Interface mutations in a nanobody designed against a Kaistia TfoX/Sxy protein

The target was a TfoX/Sxy family DNA transformation protein from Kaistia, with the sequence: MSDRPIRLVPGIGPTTAGWLEAVDIRFESDLRRIGAVEAYWRLKHRDPDRVSLNALWCLYAVIEDIPMRAVDAESKSRLRAQLDSGNP

The starting nanobody, numbered sequentially along its chain, was: DVQLVESGGGLVQPGGSLRLSCAASGRTSSISRMGWFRQAPGKEREFVVAIGRGGRTYDAVSLEGRFTISRDNAKNTVYLQINSLRPEDTAVYYCASLEFFSLDRLLKPSGWDYWGQGTLVTVSS

This is the structural model for those sequences.
Amino acid sequence: MSDRPIRLVPGIGPTTAGWLEAVDIRFESDLRRIGAVEAYWRLKHRDPDRVSLNALWCLYAVIEDIPMRAVDAESKSRLRAQLDSGNP
Amino acid sequence: DVQLVESGGGLVQPGGSLRLSCAASGRTSSISRMGWFRQAPGKEREFVVAIGRGGRTYDAVSLEGRFTISRDNAKNTVYLQINSLRPEDTAVYYCASLEFFSLDRLLKPSGWDYWGQGTLVTVSS
């Protein structure tokens, strides 16, 4: 009932919404089911030239229900470490 | 590393209420979600409720909304309010935390990084 289309989720702009839809992350629940890191890898795999770590920060902020400005250096460091340990 | 300490367990009557606490210490800035699991005698540890950094909550549908989680951000402490207690709620209640959220991780004990020692809740007539 309260499952929003991904393009309507606060913090997700049109470019990121398009990327998410292209990998079948169409609703807020789809994103929250898999989490920021897995979602980021799917975006990066599909569009490695355009998708940057800014997308990861955005997805993490949405998942944590915080503004993107609140994603501090420590959080970014932990996210980067998570990417390295799970590197495809 | 994160340390979690539960308190507030005890003996209660059916229909009563109880409030559990879980205080986090250590690297608390790494905590994405804090939550509660329970394990009844002879059963598997099961998800009860969780709360995120921004206050979003998650609860097991089977528990019919009788379990409410809240968070005191200043104290890195979460509370579990258990209402309308039933004998089947008798269990050891465990606090847990996880660093990187996904719903797939949230619903499974194996998806959580740190655990408390548990606090026993007994519901008897």
């Amino acid at each position: 009932m309260s499952d929003r289309p991904i393009r309507l989720v606060p913090g997700i702009g049109p470019t990121t919404a398009g990327w998410l839809e292209a990998v079948d992350i169409r609703f807020e629940s789809d994103l929250r089911r898999i989490g920021a890191v897995e979602a980021y890898w799917r975006l990066k795999h599909r569009d490695p030239d355009r998708v940057s770590l800014n997308a990861l920060w955005c997805l993490y902020a949405v998942i944590e229900d915080i503004p993107m400005r609140a994603v501090d250096a420590e959080s970014k460091s932990r996210l980067r470490a998570q990417l390295d340990s799970g590197n495809p | 590393d994160v340390q979690l300490v539960e308190s507030g367990g005890g003996l209660v009557q059916p229909g009563g209420s109880l409030r559990l606490s879980c205080a986090a210490s250590g690297r608390t800035s790494s905590i994405s979600r804090m939550g509660w699991f329970r394990q009844a005698p002879g059963k598997e540890r099961e998800f009860v409720v969780a709360i995120g950094r921004g206050g979003r909550t998650y609860d097991a549908v089977s528990l019919e909304g009788r379990f409410t989680i809240s968070r005191d951000n200043a104290k890195n402490t979460v509370y579990l309010q258990i209402n309308s207690l039933r004998p089947e709620d008798t269990a050891v209640y465990y606090c847990a935390s996880l660093e990187f959220f996904s719903l797939d991780r949230l619903l499974k004990p194996s998806g959580w990084d740190y655990w408390g020692q548990g606090t026993l809740v007994t519901v008897s007539s």

All structures were computed, and the effect of each mutation was inferred from the predicted interface rather than measured.

The first candidate, R53Q+L103P, was predicted to destabilize the complex severely relative to the starting design, which remained the reference. Binder R53, in CDR2, had formed a salt bridge with target E64 and a hydrogen bond with target Y60, despite lying near target R78. Binder L103, in CDR3, had made main-chain hydrogen bonds with target R32 and R33. The candidate could not be placed reliably. Glutamine lacks arginine's charge and proline lacks a backbone NH, so either mutation could have been responsible.

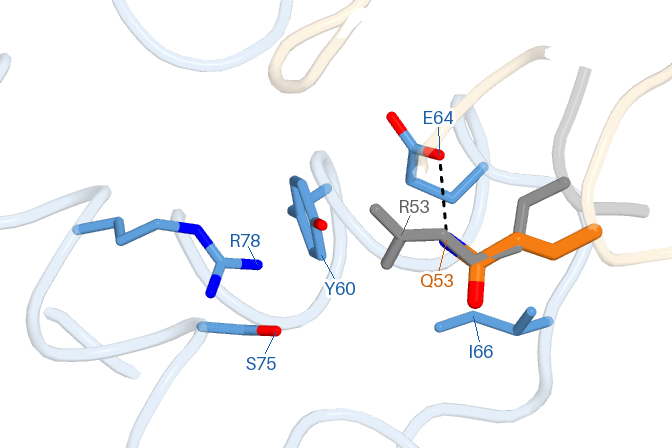
R53Q beside target Y60, E64, I66, S75 and R78, with the old side chain in gray, the new one in orange and target residues in blue. The close-ups each come from a single predicted structure, whose polar contacts are dashed; the text goes by what most predictions agree on, which may be fewer bonds.

S29M+L103R was predicted to be very harmful and gave no dependable binding arrangement. Binder S29, in CDR1, had hydrogen-bonded to target E74 and, through its backbone, to target R78, while binder L103 had rested against target R33. Methionine removed the serine hydroxyl, and arginine may have been repelled by target R32 and R33, but these effects were not separated.

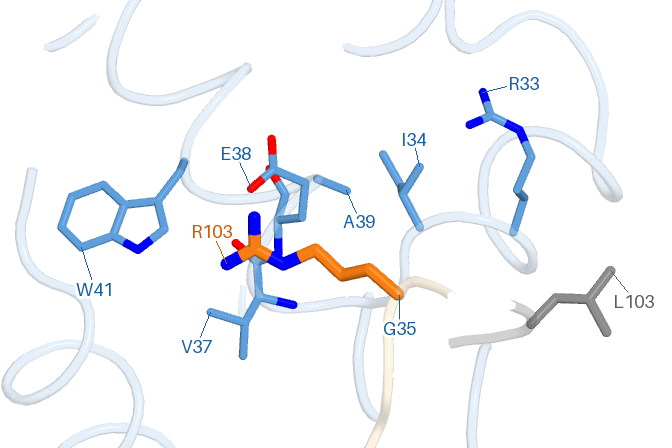
L103R laid onto the reference pose, with target R33, I34, G35, V37, E38, A39 and W41.

F100Y, in CDR3, was predicted to destabilize the complex. The phenylalanine had lain against target R78, L79 and Q82. Tyrosine kept the Q82 contact and hydrogen-bonded to the R78 backbone, but no longer packed against R78 or L79. Binder D104 also lost its main-chain hydrogen bond with target R33. The new polar contact apparently did not make up for these losses.

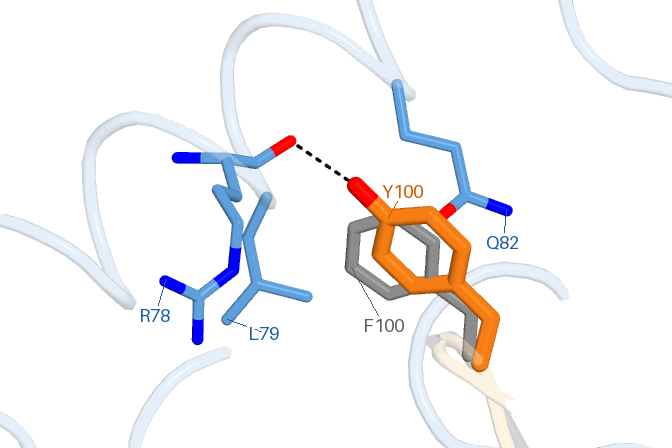
F100Y with target R78, L79 and Q82.

A large destabilization was predicted for S102I+L103N, whose position on the target was left uncertain. In the reference, these adjacent CDR3 residues had touched target I34 and R33, respectively. The branched isoleucine may have crowded a stretch where the backbones ran close together, or asparagine may have been a poor substitute for leucine's nonpolar surface.

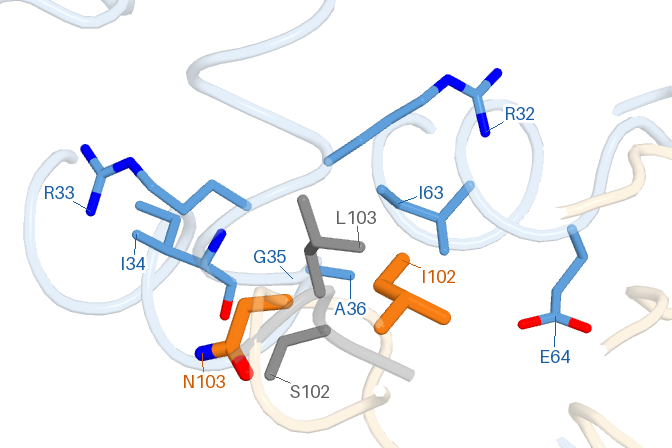
S102I+L103N superimposed on the reference pose, with target R32, R33, I34, G35, A36, I63 and E64.

The CDR1 mutation S30R was predicted to be harmful. The serine had sat against target R78, and the arginine preserved that contact while bringing its own positive charge close to it. Repulsion between the arginines was a likely explanation.

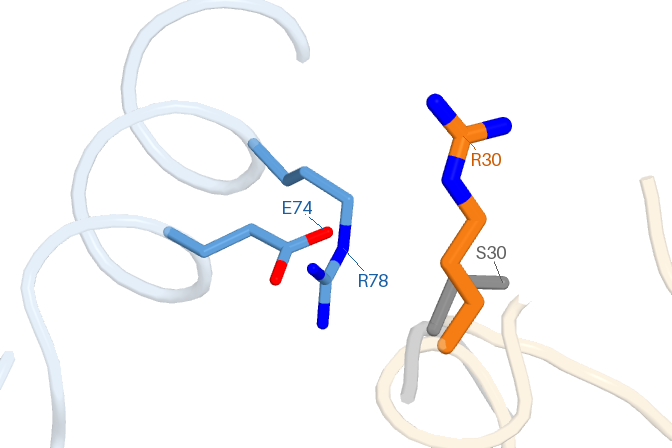
S30R with target E74 and R78.

R33A+D104E was predicted to stabilize the complex and became the reference. Binder R33, in CDR1, had formed a salt bridge with target E64 and a hydrogen bond to the backbone of target I63, but had also been close to the positive target R32. Alanine made no persistent contact. In CDR3, E104 retained the packing and main-chain hydrogen bond that D104 had made with target R33. Elsewhere, binder F101 lost contact with target R32, and binder R27 came near target R78. Relief of repulsion at target R32 may have outweighed the lost bonds, although neither mutation was tested alone.

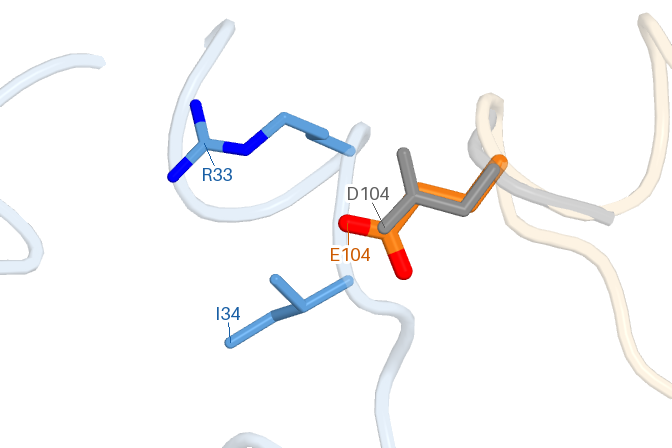
D104E with target R33 and I34.

On this background, F100N was predicted to be strongly destabilizing, and no reliable model of the complex emerged. The binder's aromatic ring had covered target R78, L79 and Q82. A small, polar asparagine probably could not match its contact with the leucine and the aliphatic portions of the other side chains.

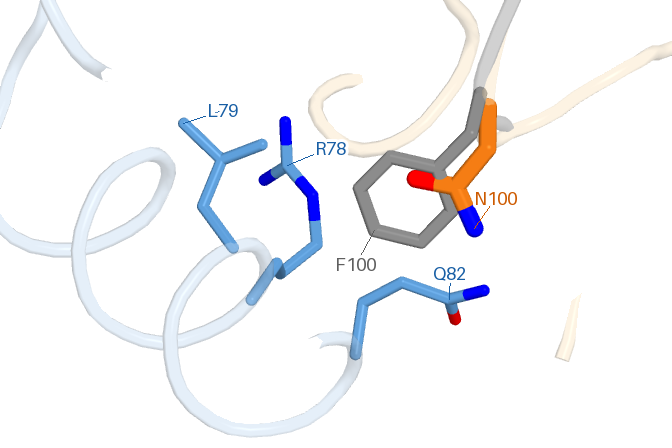
F100N overlaid on the reference pose, with target R78, L79 and Q82.

For E99P, the prediction was a severe loss of complex stability. Binder E99, in CDR3, had leaned on target R78 and formed a salt bridge with it, whereas the candidate had no well-defined placement. Proline both removed the complementary charge and restricted the backbone immediately before binder F100, and either change may have mattered.

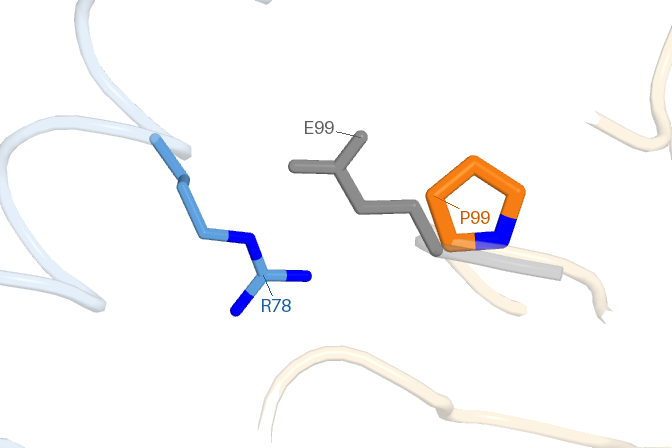
E99P with target R78.

R53Y+S102G was predicted to be highly harmful, leaving the binding mode unresolved. Tyrosine could not reproduce the salt bridge from binder R53 to target E64 and might not have preserved the hydrogen bond to target Y60. Glycine removed the side chain that had met target I34 and may have loosened CDR3. The share of each mutation was unknown.

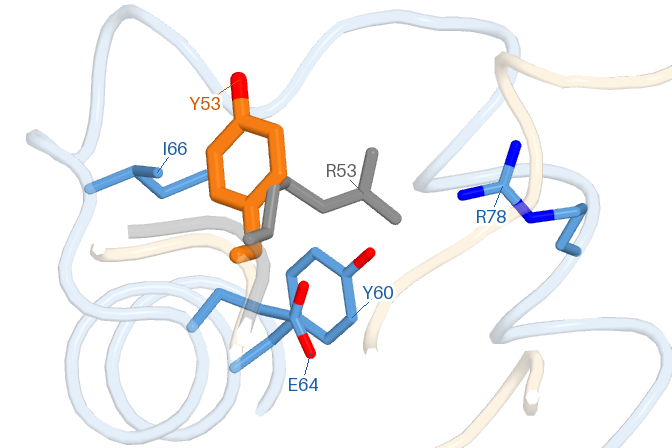
R53Y laid onto the reference pose, with target Y60, E64, I66 and R78.

F100P was predicted to destabilize the complex greatly, and its contacts could not be assigned with confidence. Although nonpolar, proline was probably too compact to span target R78, L79 and Q82 as phenylalanine had, and it may also have distorted the loop.

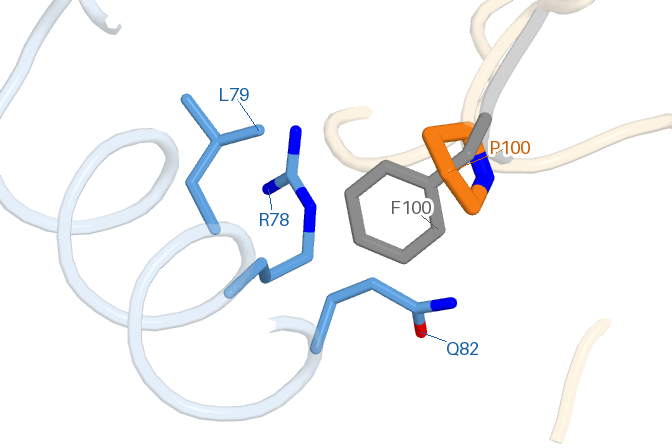
F100P superimposed on the reference pose, with target R78, L79 and Q82.

The prediction for S102Y was strongly unfavorable, with no trustworthy placement of the nanobody. Binder S102 had fitted against target I34, right beside the main-chain hydrogen bonds made by binder L103 and E104. This close approach probably left too little room for an aromatic ring.

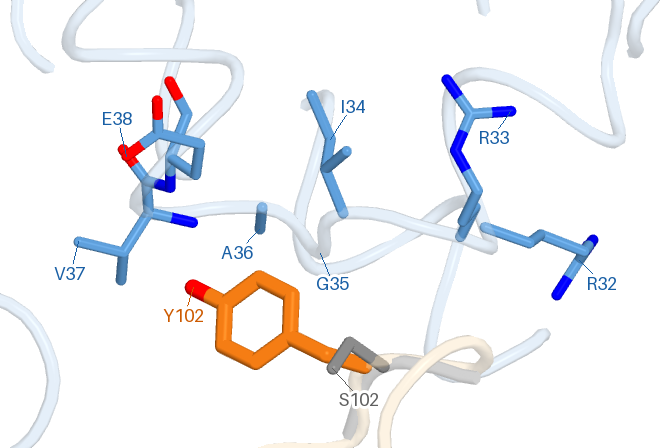
S102Y overlaid on the reference pose, with target R32 through E38.

G52N, in CDR2, was predicted to be helpful and was carried forward with R33A+D104E. Glycine had made no lasting contact with the target. Asparagine hydrogen-bonded to target D65 and to the backbone of target I63, and the neighboring binder R53 gained packing against target I66. The short amide seemed well suited to reaching these polar groups without adding charge near target R32.

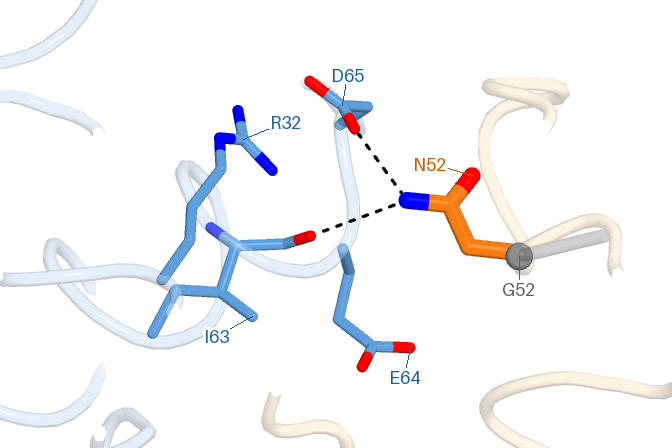
G52N with target R32, I63, E64 and D65.

Y58E, also in CDR2, was predicted to be very harmful and yielded no credible binding geometry. The tyrosine had only grazed target R32, so its contacts did not explain the result, particularly as glutamate might have been expected to attract an arginine. The ring may instead have supported the nanobody's own loops.

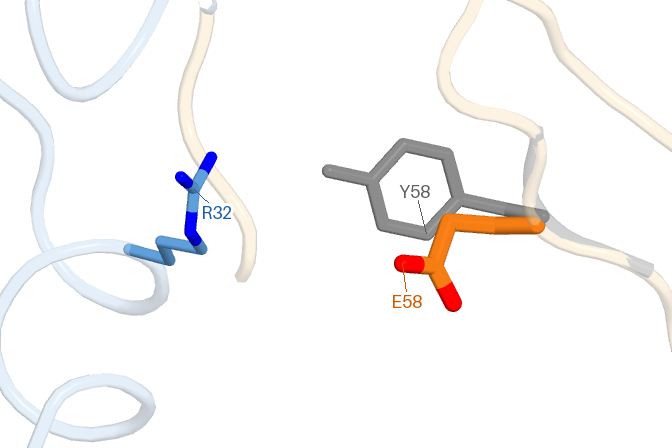
Y58E laid onto the reference pose, with target R32.

Stabilization of the complex was predicted for the CDR3 mutation L106A, which was added to the reference. Neither leucine nor alanine consistently touched the target, and the only change in contacts was that binder L103 ceased to pack against target R32. This did not account for the gain, which may have arisen indirectly through the conformation of CDR3.

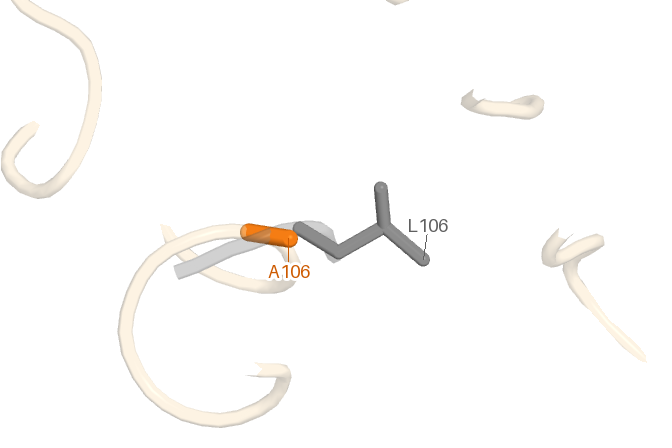
L106A, with no target residue near enough to be drawn.

F100Y, now made alongside R33A+G52N+D104E+L106A, was predicted to be harmless but of no clear benefit, and was not retained. Tyrosine kept the contacts with target L79 and Q82 but left R78, packing instead against target V37 and hydrogen-bonding to the backbone of target A36 and V37. Binder Y58 gained a hydrogen bond with target R32, while binder E99 lost its salt bridge with target R78 and binder F101 its contact with target I63. Gains and losses appeared to cancel. The contrast with the earlier F100Y candidate suggested that the cost of the hydroxyl depended on the surrounding sequence.

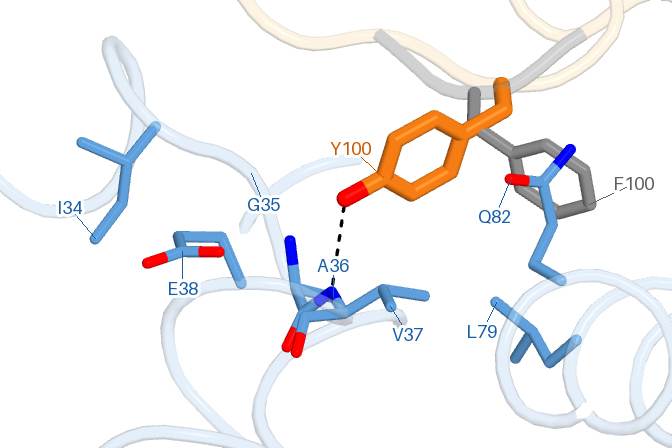
F100Y with target I34 through E38, L79 and Q82.

S29V was predicted to be roughly neutral, and the reference was unchanged. Valine gave up the serine's hydrogen bond to target E74 and found no regular partner. Binder S30 also lost contact with target R78, and target E64 lost its hydrogen bond with binder S32 and its salt bridge with binder R53. In possible compensation, binder N52 packed against target E64, while binder R53 hydrogen-bonded through its main chain to E64 and also bonded to the backbone of target A70.

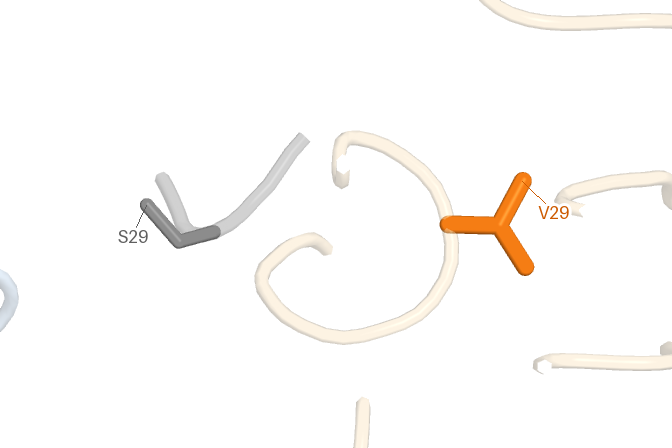
S29V with the earlier binder laid onto the new pose and no target residue near enough to be drawn.

The best design overall carried R33A+G52N+D104E+L106A and was predicted to form a far more stable complex than the starting design, with a confidently modelled interface. Its sequence was: DVQLVESGGGLVQPGGSLRLSCAASGRTSSISAMGWFRQAPGKEREFVVAINRGGRTYDAVSLEGRFTISRDNAKNTVYLQINSLRPEDTAVYYCASLEFFSLERALKPSGWDYWGQGTLVTVSS

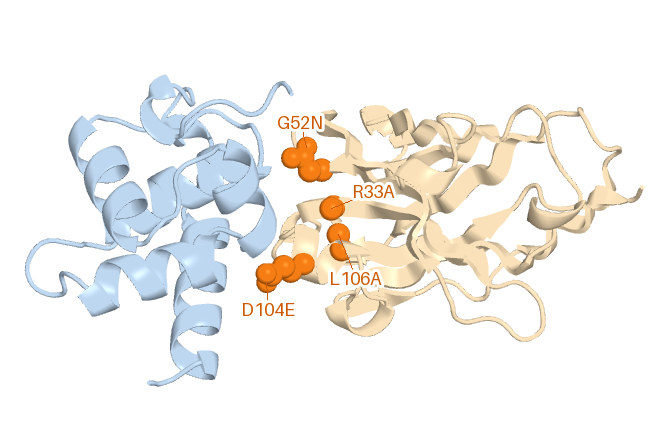
The whole final complex, with the target in pale blue, the binder in pale orange and the side chains that differ from the start as orange spheres.

Taken together, the predictions favored an interface carried by CDR3 and CDR2. In CDR3, they favored an acidic residue at binder position 99 opposite target R78, an aromatic ring at 100 against target L79 and Q82, and a small side chain at 102 beside target I34. Phenylalanine was more dependable than tyrosine at 100. Binder F101 covered target I63, while binder L103 and E104 paired with the target backbone around R32 and R33. In CDR2, the predictions favored a short amide at binder position 52 facing target I63 and D65, with binder R53 paired with target E64 and binder R56 with target E28 and D65. The case for binder R53 and L103 rested on double mutants, and binder R56 and F101 were never varied.

In CDR1, the favored design had small, uncharged residues at binder positions 29, 30, 32 and 33, and the hydrogen bond to target E74 appeared dispensable. Tyrosine was preferred to glutamate at binder position 58, and alanine to leucine at 106, despite little or no direct contact. The predictions argued against adding positive charge beside target R78 and, less certainly, beside target R32 and R33. They also disfavored proline in the contacting stretch of CDR3, bulk at binder position 102 and loss of the aromatic ring at 100.